Biochemist: A loop phenylalanine on the target meets both the first and fourth helices of this 65-residue minibinder. The target is a DUF4365 domain-containing protein from Flavobacterium.

Target sequence: MNEIHLIKKIQLGKNSFPAENFYSKLNFSFYCGNGGIKHEVILSFETSVFLKDLIENGQITIETLAKHQVSKLENLKNDANLFFYRYQLLHPKECNNTYLIIFHIDEYREYWSFFIYGIFEIEPLTNIKTLHKNSL

Starting binder: MRELRAFMRELGIDEATADRIVKLFEKNPDADNYQIARAKSGLSEDQFVFLWRVFRHERRRLRRQ

Modelled complex:
Amino acid sequence: MNEIHLIKKIQLGKNSFPAENFYSKLNFSFYCGNGGIKHEVILSFETSVFLKDLIENGQITIETLAKHQVSKLENLKNDANLFFYRYQLLHPKECNNTYLIIFHIDEYREYWSFFIYGIFEIEPLTNIKTLHKNSL
Amino acid sequence: MRELRAFMRELGIDEATADRIVKLFEKNPDADNYQIARAKSGLSEDQFVFLWRVFRHERRRLRRQ
Repeated sequence: MNEIHLIKKIQLGKNSFPAENFYSKLNFSFYCGNGGIKHEVILSFETSVFLKDLIENGQITIETLAKHQVSKLENLKNDANLFFYRYQLLHPKECNNTYLIIFHIDEYREYWSFFIYGIFEIEPLTNIKTLHKNSL
Repeated sequence: MRELRAFMRELGIDEATADRIVKLFEKNPDADNYQIARAKSGLSEDQFVFLWRVFRHERRRLRRQ
């Protein structure tokens, strides 16, 4: 079974970032654990995939996502809402950890933004073969 | 409708079907014909709701110009 196990949620000081449009790229950074090594990643529509794909493949459940405060369970149960969540995997050069980054790019009253629902250190995946346009 | 087409492509919808769906949405841009657009689209209910929302957001943005 190629289930994803969330080990640790990275604490973020800020989870919303301005964007010019849907195709914008965000050069985002965060620190390992308690201010450890700095990691950088480029987030975008083109480098990400539907979060729903992980759920449909049986690799993670909406209950697990709600437990780890990605969103409220009722939001995740609505499949049309679920299509708006995107994910990227990050394998940083600076360490051996793998991170799951869950976000979306959306417009509110003429202002586009990236909104990061969570960044999670995960156990290594044995068989994830989804689109990998992450990190570089 | 670049955003709408990008999502349809990711969902595996071929270009001819995507063209038909875009035209269907453009002919029925308001909620009054929602059920007709849904039925004629051939999309699953969840795909339709998602893509319809994408269409409405993109249409609103383009009309603000």

Structural biologist: That is target F50, part of an aromatic surface with F22, F45, F83 and F84, with R86 nearby. The binder has its own F50 too. Every structure and binding change here is a computational prediction, not an observation. Each step is made from, and compared with, the best design so far, which we call the reference.

Biochemist: What would you expect the binder swaps E3M and R53K, together, to do to binding?

Structural biologist: Probably strengthen it, so both enter the reference. In helix 1, E3 lies against target F22 and W112, whereas M3 touches F22 and Y23 and makes a backbone hydrogen bond to Y23. In helix 4, K53 keeps the arginine's contact with target F84 but trades a hydrogen bond to N81 for a salt bridge with D106.

The binder also shifts, taking its D46 away from the like-charged target D79 and onto N81 and F83. Both less repulsion and a nonpolar residue among the rings could help, but neither swap can be credited alone.

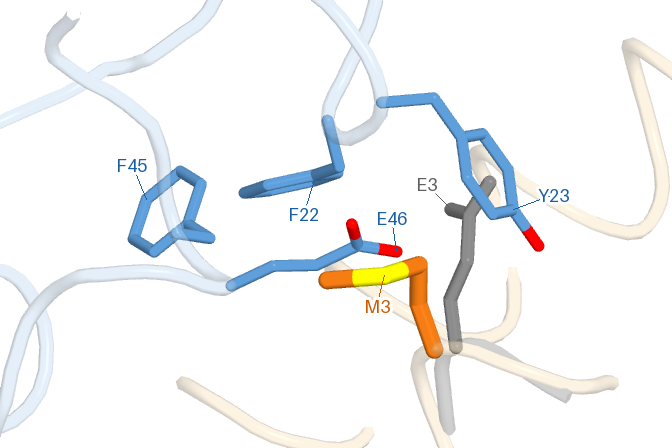
E3M near target F22, Y23, F45 and E46, with the old binder laid onto the new pose, the old side chain gray, the new one orange and target residues blue. Here and below, any dashes link polar atoms that lie close in one sampled model; only those that persist from model to model count as bonds in the text.

Biochemist: If F50I were adopted in the binder, would it be worth keeping?

Structural biologist: No, predicted binding declines sharply. This helix 4 phenylalanine nestles against target F50, F83 and F84, and with isoleucine the binder cannot be placed with confidence. I infer that a shorter, branched side chain cannot replace a broad ring in that cluster.

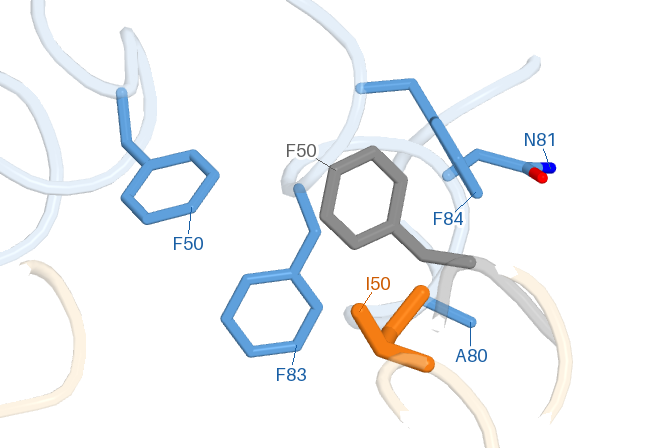
Binder F50I beside target F50, F83 and F84.

Biochemist: Is complex formation favoured or disfavoured by F7A with R60V?

Structural biologist: Strongly disfavoured, in the model. Binder F7, in helix 1, rests on target F45 and F50, while R60, in helix 4, forms a salt bridge with target E107. The variant has no reliable docking arrangement. Losing hydrophobic bulk or the charge pair could be responsible, and this step does not separate them.

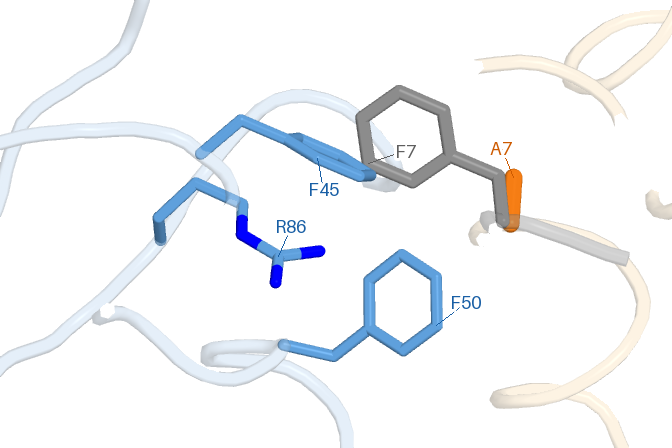
F7A with target F45, F50 and R86.

Biochemist: How does the L11M variant bind compared with the reference?

Structural biologist: It is predicted to bind more tightly, and becomes the reference. Leucine and methionine both reach from helix 1 to target F50 and F83, and binder M3 loses its backbone hydrogen bond to target Y23. Those contacts do not explain the gain.

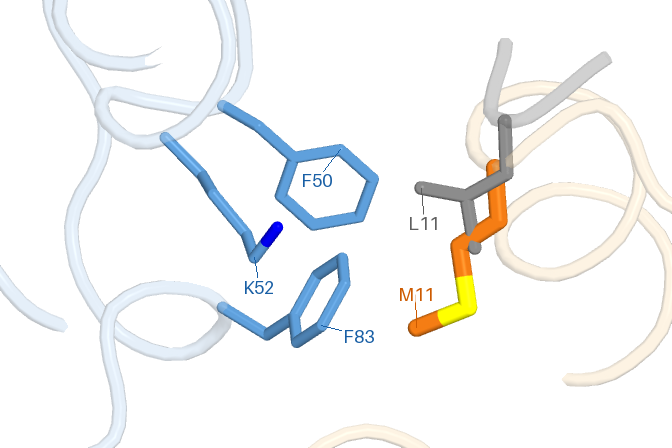
L11M near target F50, K52 and F83.

Biochemist: Summarise the binding consequence of F7M.

Structural biologist: Essentially unaltered binding is expected, so F7 stays. Methionine keeps the contacts with target F45 and F50 but gives up the one the ring now makes with F22, while binder M3 regains its bond to target Y23. A sizeable nonpolar side chain seems sufficient here, even without a ring.

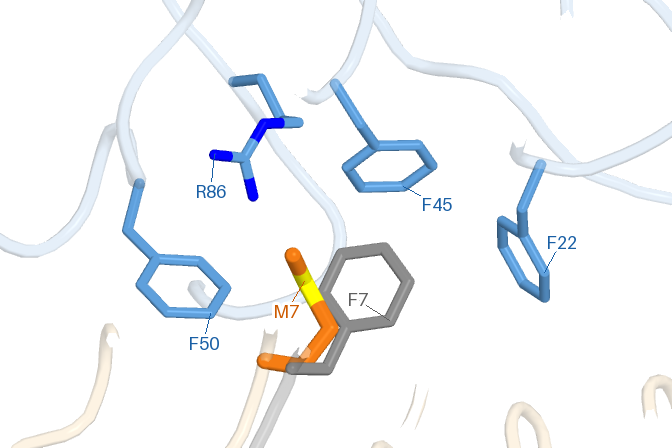
F7M among target F22, F45, F50 and R86.

Biochemist: What is the impact of E10F on binding strength?

Structural biologist: Computed strength decreases greatly. Binder E10, in helix 1, leans on target F50, hydrogen-bonds to its backbone and forms a salt bridge with R86, though it also sits near the like-charged D53. Phenylalanine can make neither polar interaction, which may be why no convincing complex emerges despite the aromatic surroundings.

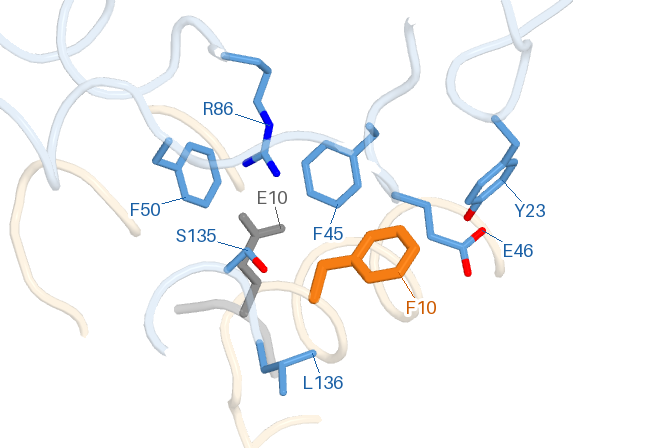
E10F with target residues including F45, F50 and R86.

Biochemist: What would you expect R60N to do, if anything?

Structural biologist: Probably almost nothing, and the reference stands. Asparagine loses the salt bridge to target E107 and finds no lasting partner, and binder K53 stops touching E107 too. That bridge looks dispensable, which hints that F7A was the costlier half of the earlier pair, although valine and asparagine need not behave alike.

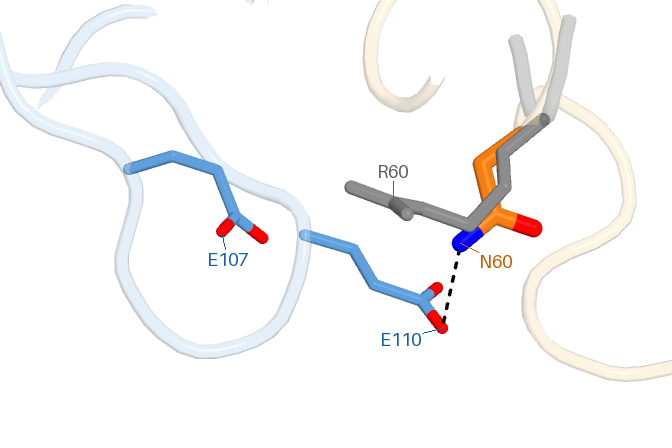
R60N near target E107 and E110.

Biochemist: Would E10S be worth keeping for binding?

Structural biologist: No, modelled binding falls steeply. Serine still touches target F50 but loses both the bond to its backbone and the bridge to R86. Binder K53 also loses its contacts with target E107. Since a small polar residue fares badly, as a large aromatic does, glutamate's reach and charge probably matter more than any repulsion from target D53.

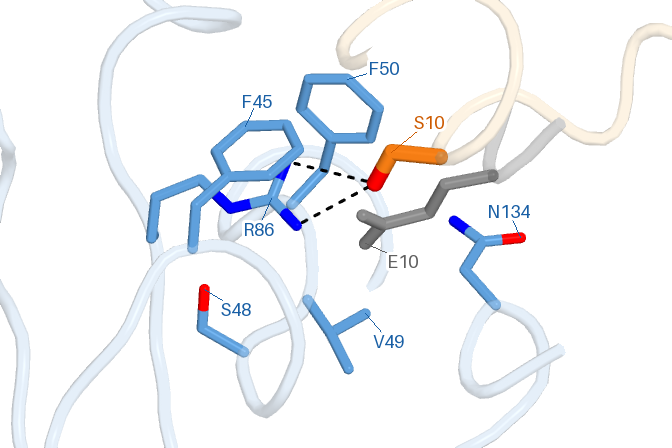
E10S beside target S48, V49, F50 and R86.

Biochemist: Does R61E favour or disfavour complex formation?

Structural biologist: Neither; the prediction is about the same, and R61 stays. In this comparison neither side chain holds a steady contact from helix 4 to the target, which plausibly explains why reversing the charge matters so little.

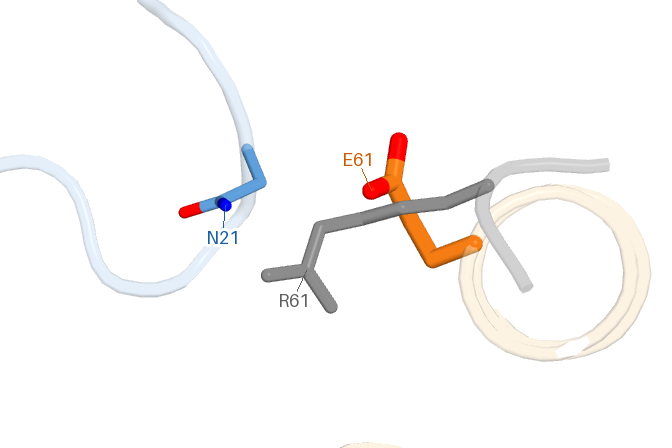
R61E with target N21.

Biochemist: Describe how the variant with A39Q and D46S binds.

Structural biologist: Much as the reference does, by prediction, so neither swap is carried forward. Position 39, in helix 3, has no lasting target contact either way. In helix 4, D46 touches target N81 and F83 and makes a backbone hydrogen bond to N81, whereas S46 lies against A80, L82 and F83. Binder F50 gains target F45, and binder K53 loses target E107. The contacts rearrange without evident net benefit.

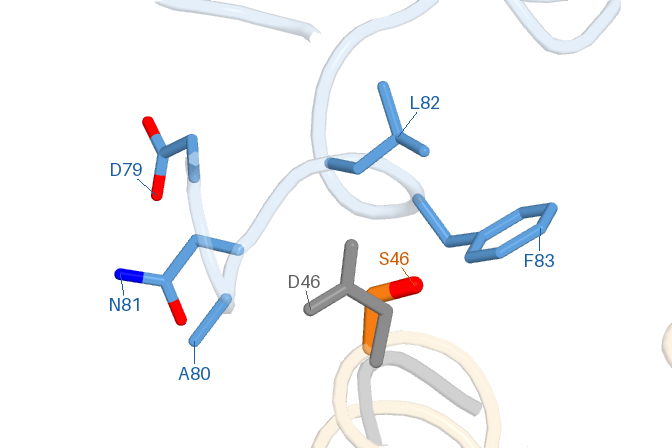
D46S alongside target A80, N81, L82 and F83.

Biochemist: Sum up what A6F means for binding.

Structural biologist: Enhanced binding is predicted, and F6 joins the reference. The alanine in helix 1 has no steady partner, but phenylalanine reaches target F22, F45 and E46, apparently covering unused hydrophobic surface. Other adjustments may contribute: binder M3 and V54 move onto target W112, leaving Y23 and F22 respectively, and binder F50 gains target I105. Binder K53 loses a hydrogen bond to the backbone of target E107.

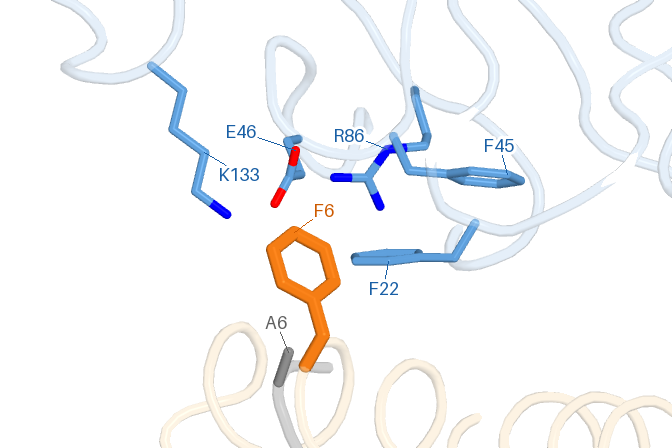
A6F near target F22, F45 and E46.

Biochemist: Identify the impact of E10F together with Q47Y.

Structural biologist: Expected binding strength drops a long way. The glutamate's bonds to target F50 and R86 are removed, and Q47, which touches target F83 from helix 4, becomes bulkier. No trustworthy placement results. E10F alone did similar damage earlier, so this says little about the tyrosine.

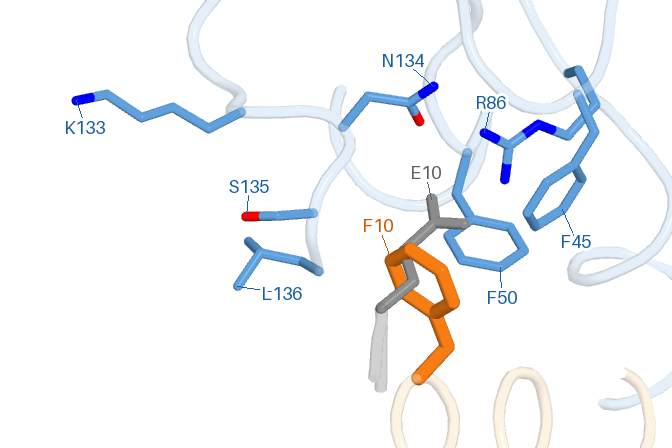
E10F with target F45, F50, R86 and K133 through L136.

Biochemist: What do you expect from F7D?

Structural biologist: Probably much weaker binding, the model says. Aspartate keeps target F50 and even gains a salt bridge with R86, but loses F45. The binder shifts, its R2 losing a hydrogen bond to target Y23, its M3 leaving W112 and its F6 leaving F22. A new charge pair evidently need not help: stripping water from a carboxylate in this hydrophobic spot may cost more than the bridge returns.

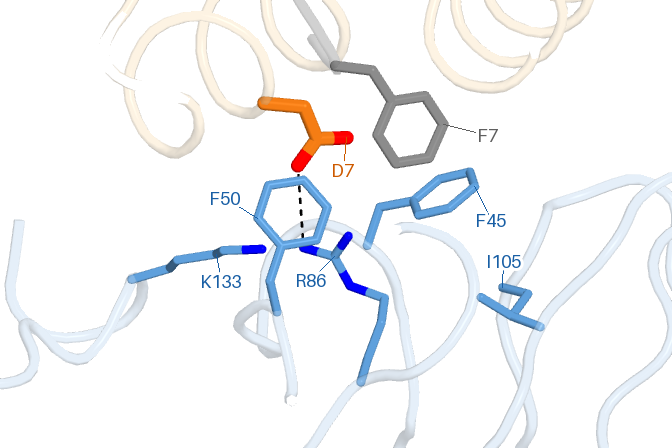
F7D among target F45, F50, R86 and I105.

Biochemist: Would E10F alone be worth adopting in the present reference?

Structural biologist: No, predicted binding again declines severely. Without the glutamate's links to target R86 and the F50 backbone, the binder once more has no well-defined position. The added packing from binder F6 does not seem to compensate.

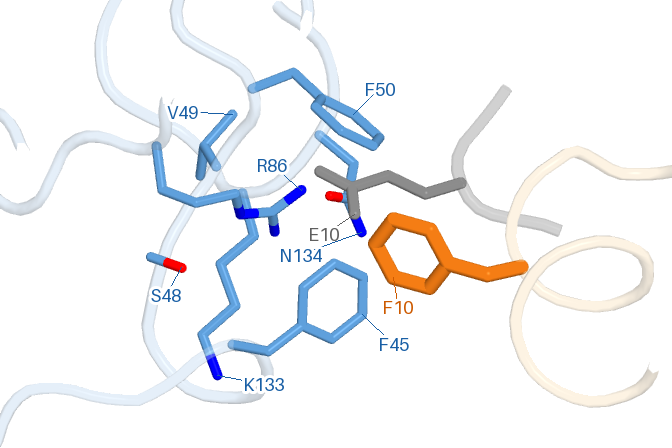
E10F near target S48, V49, F50 and R86.

Biochemist: Is the complex favoured or disfavoured by M11V?

Structural biologist: Neither, to judge by the computation, so M11 remains. Valine touches target F50 and F83 just as methionine does. Because the smaller residue does about as well, length cannot simply explain methionine's advantage over leucine.

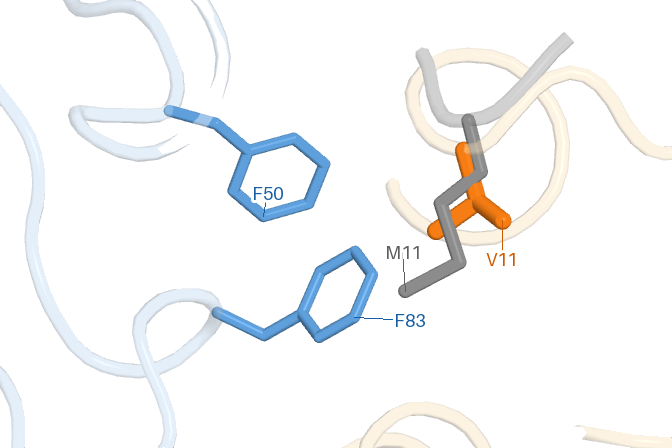
M11V beside target F50 and F83.

Biochemist: How does the variant with F6Y and D46S compare with the reference?

Structural biologist: It is predicted to bind more weakly. Y6 hydrogen-bonds to the backbone of target F45 but gives up the phenylalanine's packing against F22, F45 and E46. S46 again exchanges target N81 for A80 and L82. Binder R2 loses target Y23, M3 moves from W112 to Y23, and binder F7 and V54 gain target F22. D46S made little difference alongside A39Q, so I suspect that accommodating the tyrosine hydroxyl displaces the ring, though F6Y is not isolated here.

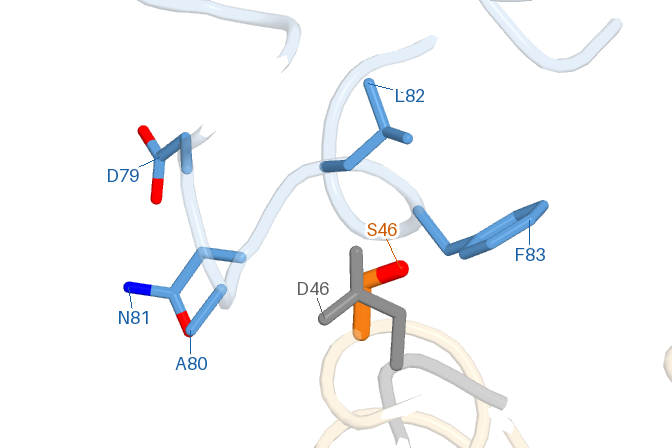
D46S with target D79 through F83.

Biochemist: Which design is best overall?

Structural biologist: The one carrying E3M, A6F, L11M and R53K. It is predicted to bind far better than the start, with a confidently modelled interface.

Final binder: MRMLRFFMREMGIDEATADRIVKLFEKNPDADNYQIARAKSGLSEDQFVFLWKVFRHERRRLRRQ

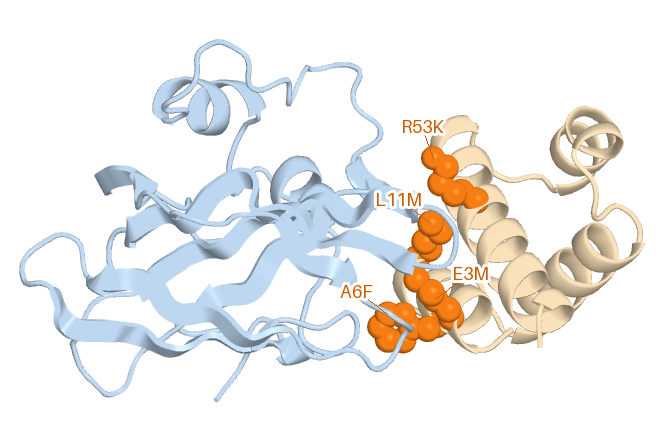
The whole final complex, with the target pale blue, the binder pale orange and side chains that differ from the start as orange spheres.

Biochemist: So what does this target want from a binder?

Structural biologist: The predictions favour hydrophobic coverage of its aromatic surface around a well-placed acid. On binder helix 1, that means glutamate at 10 for target R86 and the F50 backbone, phenylalanine at 6, phenylalanine or methionine at 7, and methionine or valine at 11. On helix 4, they favour phenylalanine at 50 against target F50, F83 and F84. Binder M3 and K53 are supported only as a pair.

Binder positions 60 and 61 each tolerate a swap, although R61 reaches the backbone of target E20 and E110 in the final model. Binder H57 hydrogen-bonds to target E107 and W112 there, but its importance is untested. The predictions argue against replacing E10, putting an acid at 7 or trading the ring at 50 for isoleucine, and, less certainly, against alanine at 7 or tyrosine at 6.